# Side-chain replacements in a minibinder for a zinc ribbon protein

The target is a zinc ribbon domain-containing protein from Synechococcales.

Target sequence: MERSSPPPSPEELAIRLDAVDTRLQQVVLRVEALFELLLASGHVGQAELEAKLREIDLRDGVEDGRNVAPVVQVCGKCSHRQLGQQRFCARCGSDALQAA

Starting binder sequence: SKSRKHIFKILERYEEIGGEETAEKFIEAYKIAEAILEVLVEKEGSPELEEIREEFLKKVEEAKTPEELLEVLLNMLEKIKKEVLKNENN

The predicted pose of the binder on its target:
Amino acid sequence: MERSSPPPSPEELAIRLDAVDTRLQQVVLRVEALFELLLASGHVGQAELEAKLREIDLRDGVEDGRNVAPVVQVCGKCSHRQLGQQRFCARCGSDALQAA
Amino acid sequence: SKSRKHIFKILERYEEIGGEETAEKFIEAYKIAEAILEVLVEKEGSPELEEIREEFLKKVEEAKTPEELLEVLLNMLEKIKKEVLKNENN
């Protein structure tokens, strides 16, 4: 049995992927919280952010064939606008989120 | 930008083992965080925000793993939050 192989095994990569996904969820929550803070205080507007994201997409060549979901979602029930790819509206809990 | 291509290269290995959704979410979070910082720098342009942006770009270039990139993002977000909040009492 060999446990000291220098290259990561597929099993090790899968474990690391799961850990990365868990930590990434924390990053997403932090991004959302920061944006809400900045929006409420007037430091950053939603239209400004959306325009900047479009600019970044053009620079990065999202064109690599990687689809990036719309950044802003609108709840079909309460019209709350929120960042990200959430399953449920953060205000009312509805699953009627739509791409803005 | 060379930094974003660096991120894509790091993430390619996870896509090969079925981590495509994680990689897409990672790229989205990175773009949103970067956009927030760029907007703040353009509107407020403080020396502190400029320093945060320079450090962020350097650390992204230095990162070699997705885990390291996540730590860079978390650190940047915390620094932005602290910088914005330190003016609320004054």
């Amino acid at each position: 049995m060999e446990r000291s192989s220098p290259p990561p095994s597929p099993e090790e990569l899968a474990i690391r992927l799961d850990a990365v996904d868990t930590r990434l969820q924390q990053v997403v929550l932090r991004v959302e919280a920061l944006f809400e803070l900045l929006l409420a205080s007037g430091h950053v507007g939603q239209a400004e952010l959306e325009a900047k994201l479009r600019e970044i997409d053009l620079r990065d060549g999202v064109e690599d064939g990687r689809n990036v979901a719309p950044v802003v979602q609108v709840c079909g029930k309460c019209s709350h606008r929120q960042l990200g790819q959430q399953r449920f509206c953060a205000r009312c809990g509805s699953d009627a989120l739509q791409a803005a | 930008s060379k930094s974003r291509k660096h991120i894509f290269k790091i993430l390619e290995r996870y896509e090969e083992i079925g981590g495509e959704e994680t990689a897409e979410k990672f790229i989205e979070a990175y773009k949103i965080a970067e956009a927030i910082l760029e907007v703040l720098v353009e509107k407020e342009g403080s020396p502190e925000l400029e320093e945060i942006r320079e450090e962020f770009l350097k650390k992204v270039e230095e990162a070699k793993t997705p885990e390291e990139l996540l730590e860079v993002l978390l650190n940047m977000l915390e620094k932005i939050k602290k910088e914005v909040l330190k003016n609320e009492n004054n």

All structures and changes in binding described here came from computation, not from measurement.

## The flanks of the interface

The first mutant combined E15→S in binder helix 1 with E88→Q at the end of helix 4. E15 had formed a salt bridge with target R66, while E88 had no stable partner. By the score, the mutant was level with the starting design, which remained the reference. S15 gave up the bridge and Q88 only grazed target L37, suggesting that the bridge was dispensable.

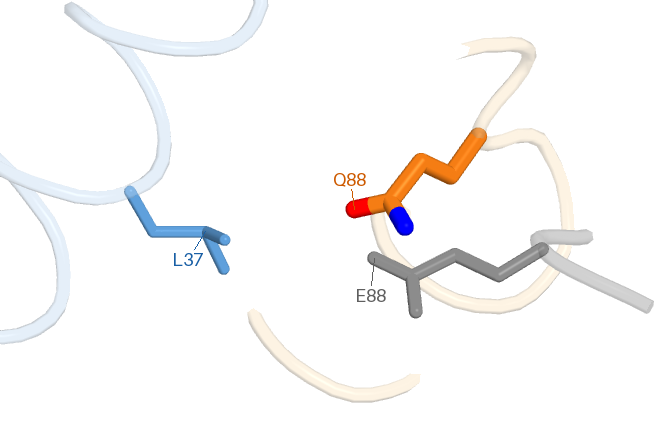
Binder E88→Q near target L37, with the old side chain in gray, the new one in orange and target residues in blue. These views use one predicted model apiece and draw its polar contacts as dashes; only those that persist from model to model count as bonds in the text.

R4→E in helix 1 was paired with L74→E in helix 4. R4 had bridged to target D60, and L74 had rested against target R23, V27 and R30. The score did not separate this mutant from the reference. E4 faced the like charge of D60, whereas E74 kept V27 and took over the bridge to R23 from binder E71, perhaps trading one interaction for another.

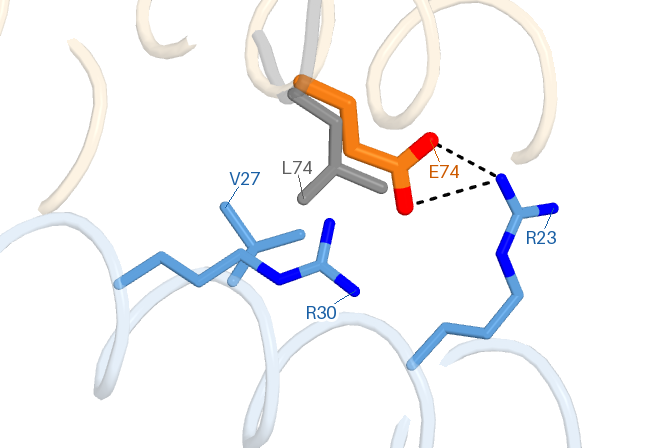
Binder L74→E with target R23, V27 and R30.

## Along binder helix 4

V84→F and E88→D changed the far end of the helix, where V84 had touched target L38 and H43 and E88 had been free. The result was a tie. The phenylalanine also reached target L37 and S41, and D88 brushed H43. Binder L85 lost its contact with L37, so the ring may largely have replaced existing packing.

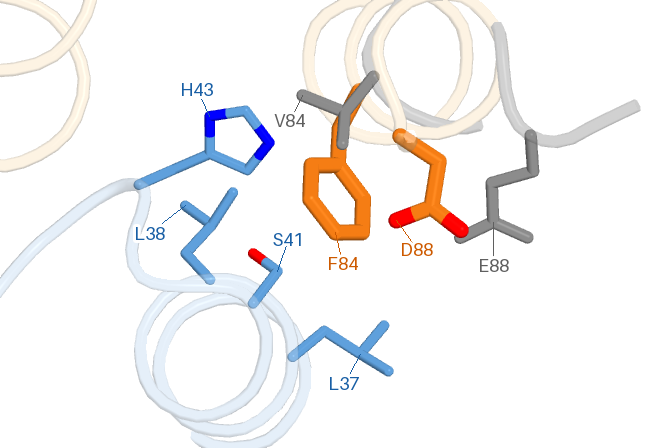
Binder V84→F and E88→D with target L37, L38, S41 and H43.

Next came E67→R and L85→I. E67 had paired with target R16 and lain against V20, and L85 had touched target L37. This mutant scored about the same as the reference. I85 preserved its contact, while R67 lost both of the glutamate's and sat near the positive target R23, an unfavorable arrangement that apparently cost little.

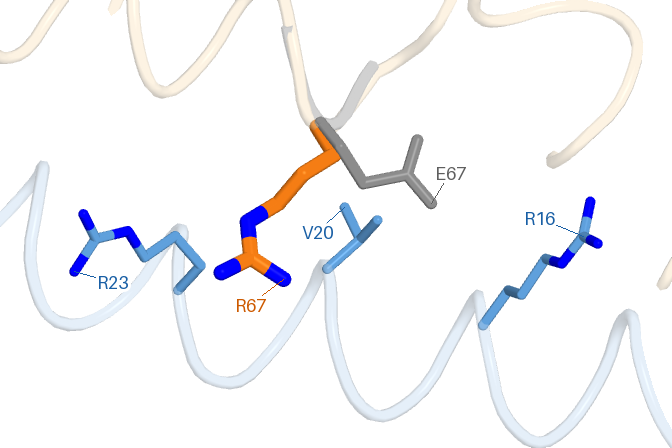
Binder E67→R with target R16, V20 and R23.

E67→Y and E78→Q removed the acids that bridged to target R16 and R30, respectively. Again the score was essentially unchanged. Y67 leaned on target R23, and Q78 scarcely reached R30. Neither salt bridge seemed essential, possibly because water competes well for exposed charges.

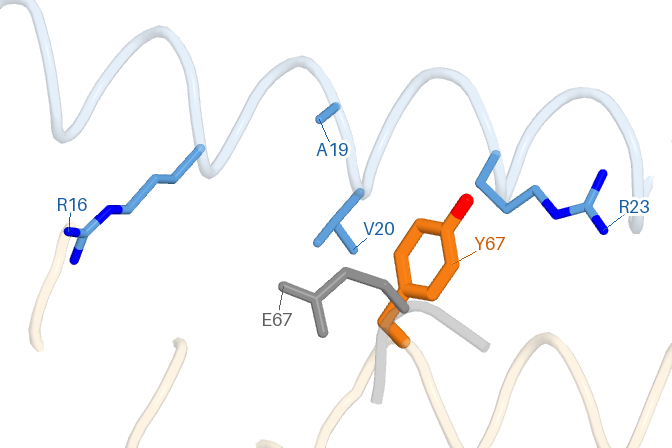
Binder E67→Y with target R16, A19, V20 and R23.

## Binder helix 2 and its neighbors

E34→L in helix 2 was combined with E88→D. E34 had packed against target I56 and bridged to R59, but also lay near the negative D60; E88 had no regular contact. The mutant was superior by the score and became the reference. Binder L34 kept I56 without the charged interactions, and D88 hydrogen-bonded to target H43. Leucine plausibly suited the nonpolar I56 better. However, although E88→D had brought no gain alongside V84→F, its new hydrogen bond could have contributed here.

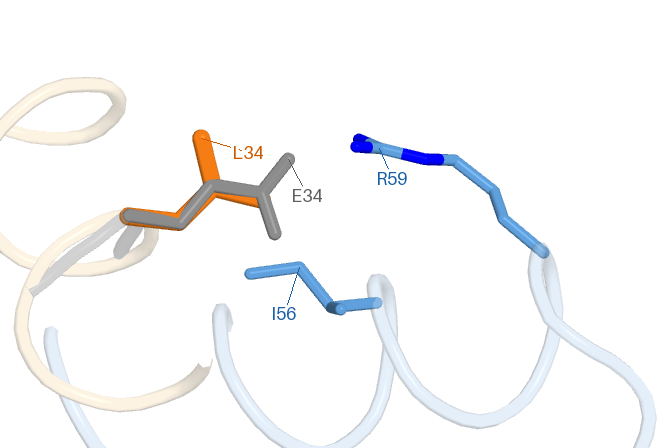
Binder E34→L with target I56 and R59.

K25→E and V39→I both lay in helix 2. K25 had bridged to target D21 and touched L24, while V39 had sat among target V44, E48 and K52. By the score this pair was superior, and it was carried forward as the new reference. I39 added target L49, and E25 kept L24 but now faced a like charge in D21. Fuller nonpolar packing by isoleucine seems the likelier explanation, although neither replacement was tested alone.

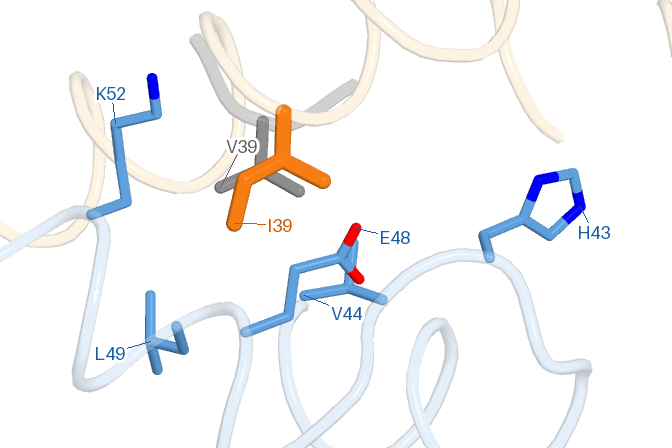
Binder V39→I with target H43, V44, E48, L49 and K52.

I36→F in helix 2 was tried with L74→E. I36 had touched target L34 and F35, and L74 target V27 and R30. The mutant proved comparable to the reference and was not retained. F36 extended to target V31, L38 and L49, and E74 again bridged to R23. The site apparently had room for a ring, but a longer list of contacts did not ensure stronger predicted binding.

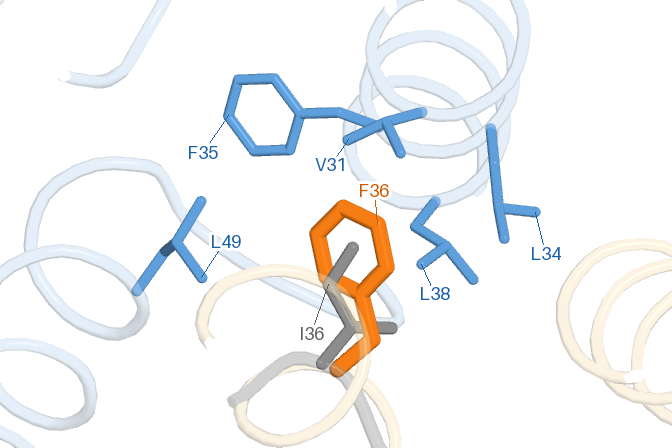
Binder I36→F with target V31, L34, F35, L38 and L49.

G18→N changed a loop glycine that had skimmed target L17, while I39→L changed the residue nestled among target V44, E48, L49 and K52. This mutant was far inferior by the score. L39 kept the same partners and N18 packed against L17, but binder R13 and Y14 lost target L13. The loop may have needed glycine's backbone freedom, or position 39 a β-branched side chain such as valine or isoleucine; the contacts did not settle which.

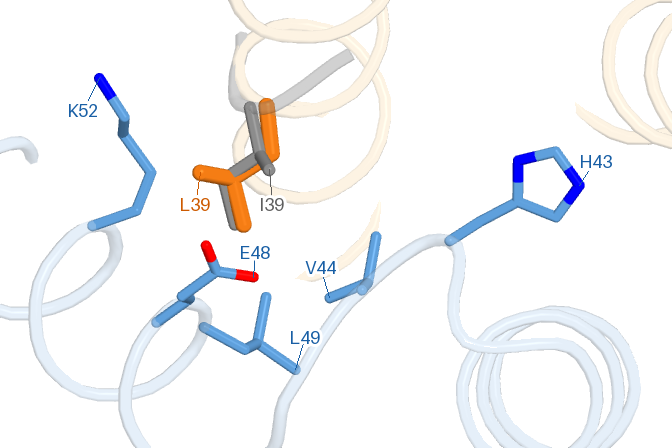
Binder I39→L with target H43, V44, E48, L49 and K52.

G19→S and E44→Q altered opposite ends of helix 2. G19 had lightly touched target L17, and E44 had hydrogen-bonded to target H43. The score placed the mutant as inferior to the reference. Q44 kept the hydrogen bond, S19 had no lasting contact, and binder R13 lost target L13. Serine might have disturbed the adjoining turn, though the charge lost at position 44 could also have mattered.

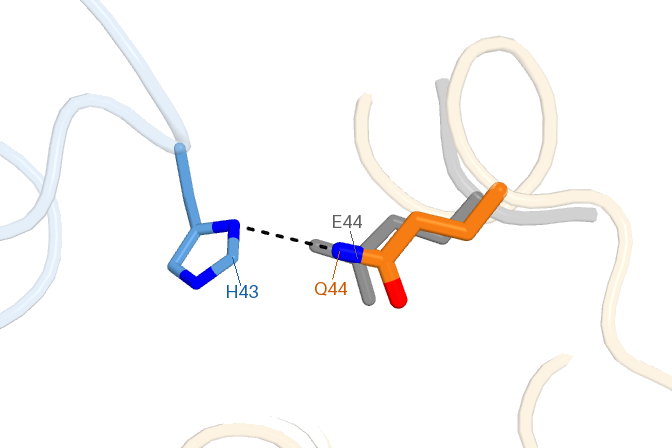
Binder E44→Q with target H43.

## Around the binder's first two helices

R4→E and E21→R reversed two charges, neither of which had a consistent target partner in the reference. The combination was inferior by the score. E4 lay near the acidic target D57 and D60, while R21 found no partner. Repulsion may have contributed, but R4→E had been tolerated in an earlier pairing, so the cause remained uncertain.

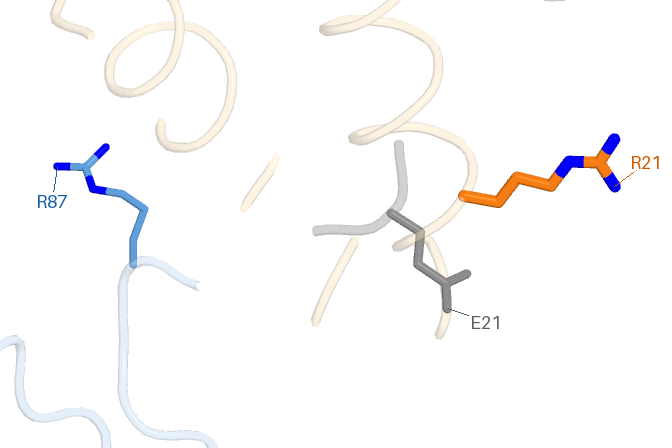
Binder E21→R, shown with target R87.

I17→K in the loop accompanied E42→F in helix 2. I17 had covered target L13, A14 and L17, and E42 had bridged to target K52 while lying near E55. An inferior score followed. Neither new side chain held a target contact. Lysine was probably a poor match for the nonpolar patch, and phenylalanine could not supply a salt bridge.

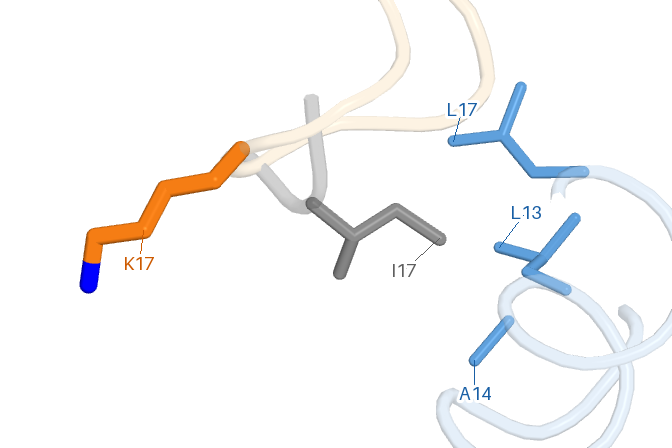
Binder I17→K with target L13, A14 and L17.

S1→I was joined by I36→L. The binder's first residue had made a backbone hydrogen bond with target D60, and I36 had lain against target L34 and F35. By the score, the mutant was inferior. I1 lost the bond and only brushed target R59 and D60, while L36 added target L38, V44 and L49. The lost bond or leucine's different shape may have outweighed the extra packing.

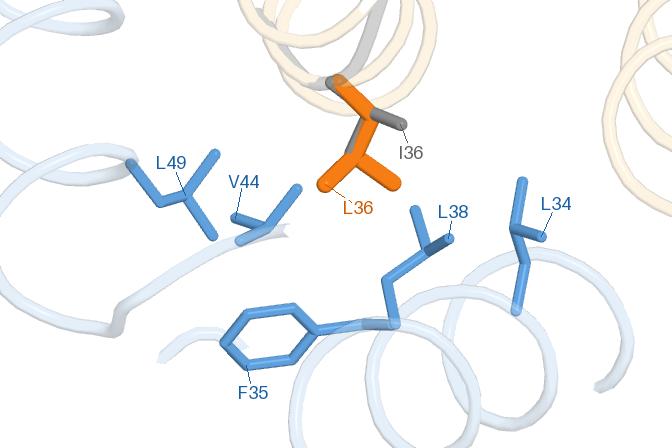
Binder I36→L with target L34, F35, L38, V44 and L49.

## Facing the target helix from K52 to D60

A35→L enlarged a helix 2 residue that had fitted against target K52 and L53, and E78→Q altered one that hardly touched target R30. The score rated this mutant far inferior. L35 reached target I56, but binder L34 lost that contact, binder S1 left target D60, and Q78 had no partner. Since E78→Q had been tolerated earlier, crowding at position 35 was the likelier cause, though it was not isolated.

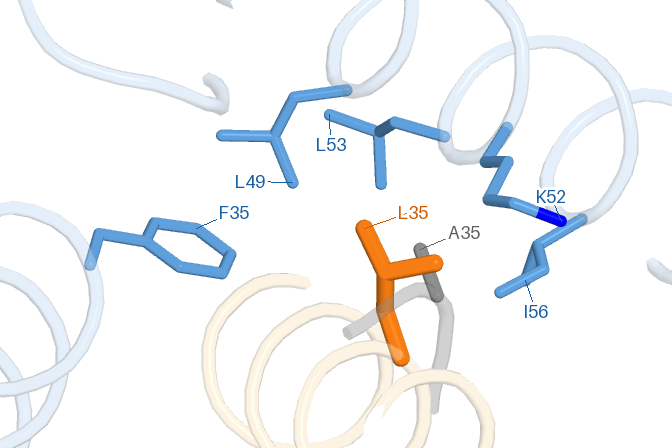
Binder A35→L with target F35, L49, K52, L53 and I56.

K31→L and E67→V each exchanged a charge for a nonpolar group. K31 had touched target I56 and bridged to D57; E67 had touched target V20 and bridged to R16. This pair came out inferior by the score. L31 contacted target V68 instead, V67 only grazed target V20 and R23, and binder E38 lost its bridge to target K52. Position 67 had accepted arginine and tyrosine, which casts suspicion on losing K31, although valine is also poor in helices.

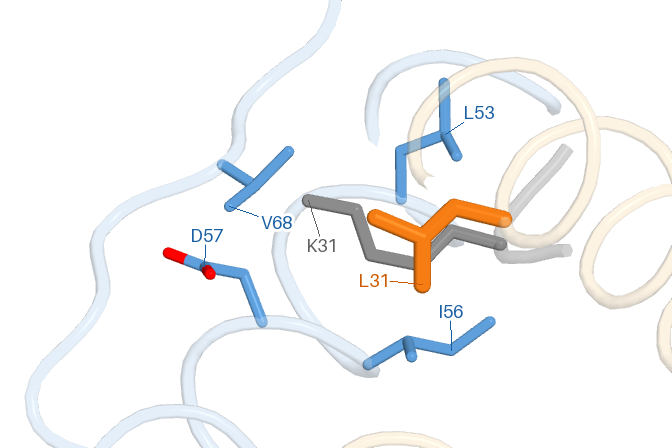
Binder K31→L with target L53, I56, D57 and V68.

L34→H and E42→R replaced the binder leucine resting on target I56 and the glutamate paired with target K52. The mutant was inferior to the reference by the score. H34 made only glancing contact with target I56 and R59, and R42 put a positive charge beside K52. Weaker packing and repulsion could both have contributed.

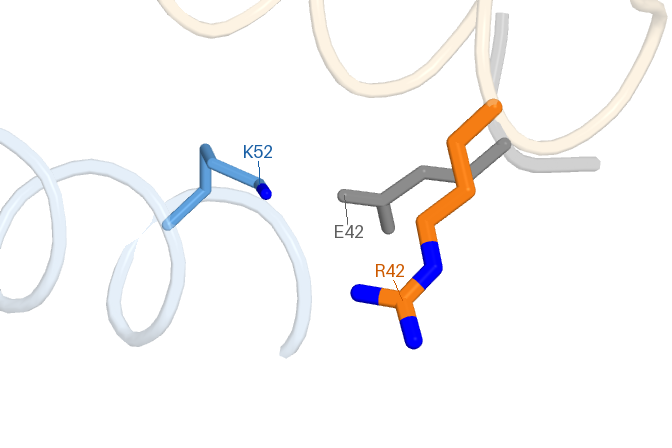
Binder E42→R with target K52.

## What the target wants from a binder

The best design carried K25→E, E34→L, V39→I and E88→D. It was superior to the start by the score, and its interface was predicted with confidence.

Final binder sequence: SKSRKHIFKILERYEEIGGEETAEEFIEAYKIALAILEILVEKEGSPELEEIREEFLKKVEEAKTPEELLEVLLNMLEKIKKEVLKNDNN

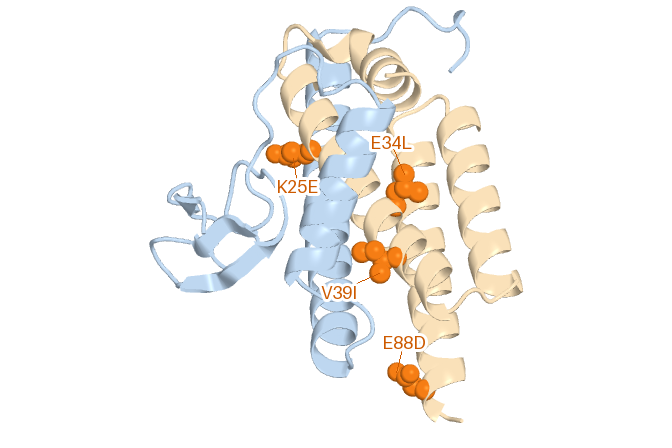
The final complex, with the target in pale blue, the binder in pale orange and side chains that differ from the start as orange spheres.

Because replacements came in pairs, preferences at single positions are inferences. The predictions favor a well-fitted nonpolar face on binder helix 2: leucine at 34 against target I56, a small alanine at 35 against K52 and L53, and isoleucine at 39 reaching V44 and L49. Binder F26, I32 and I36 and the helix 4 leucines at 70, 73 and 77 extend that face over target V20, L24, V27, V31 and F35. In the loop, the predictions favor I17 on target L13, A14 and L17, followed by glycines at 18 and 19.

Among polar contacts, they favor keeping binder K31 opposite target D57, E42 opposite K52, and acids at 44 and 88 near H43. Binder positions 15, 67, 74 and 78 appeared more forgiving. The changes to avoid, by these predictions, are above all bulk at 35 and the pairing of G18→N with I39→L, followed by a charge at 17 or loss of the acid at 42.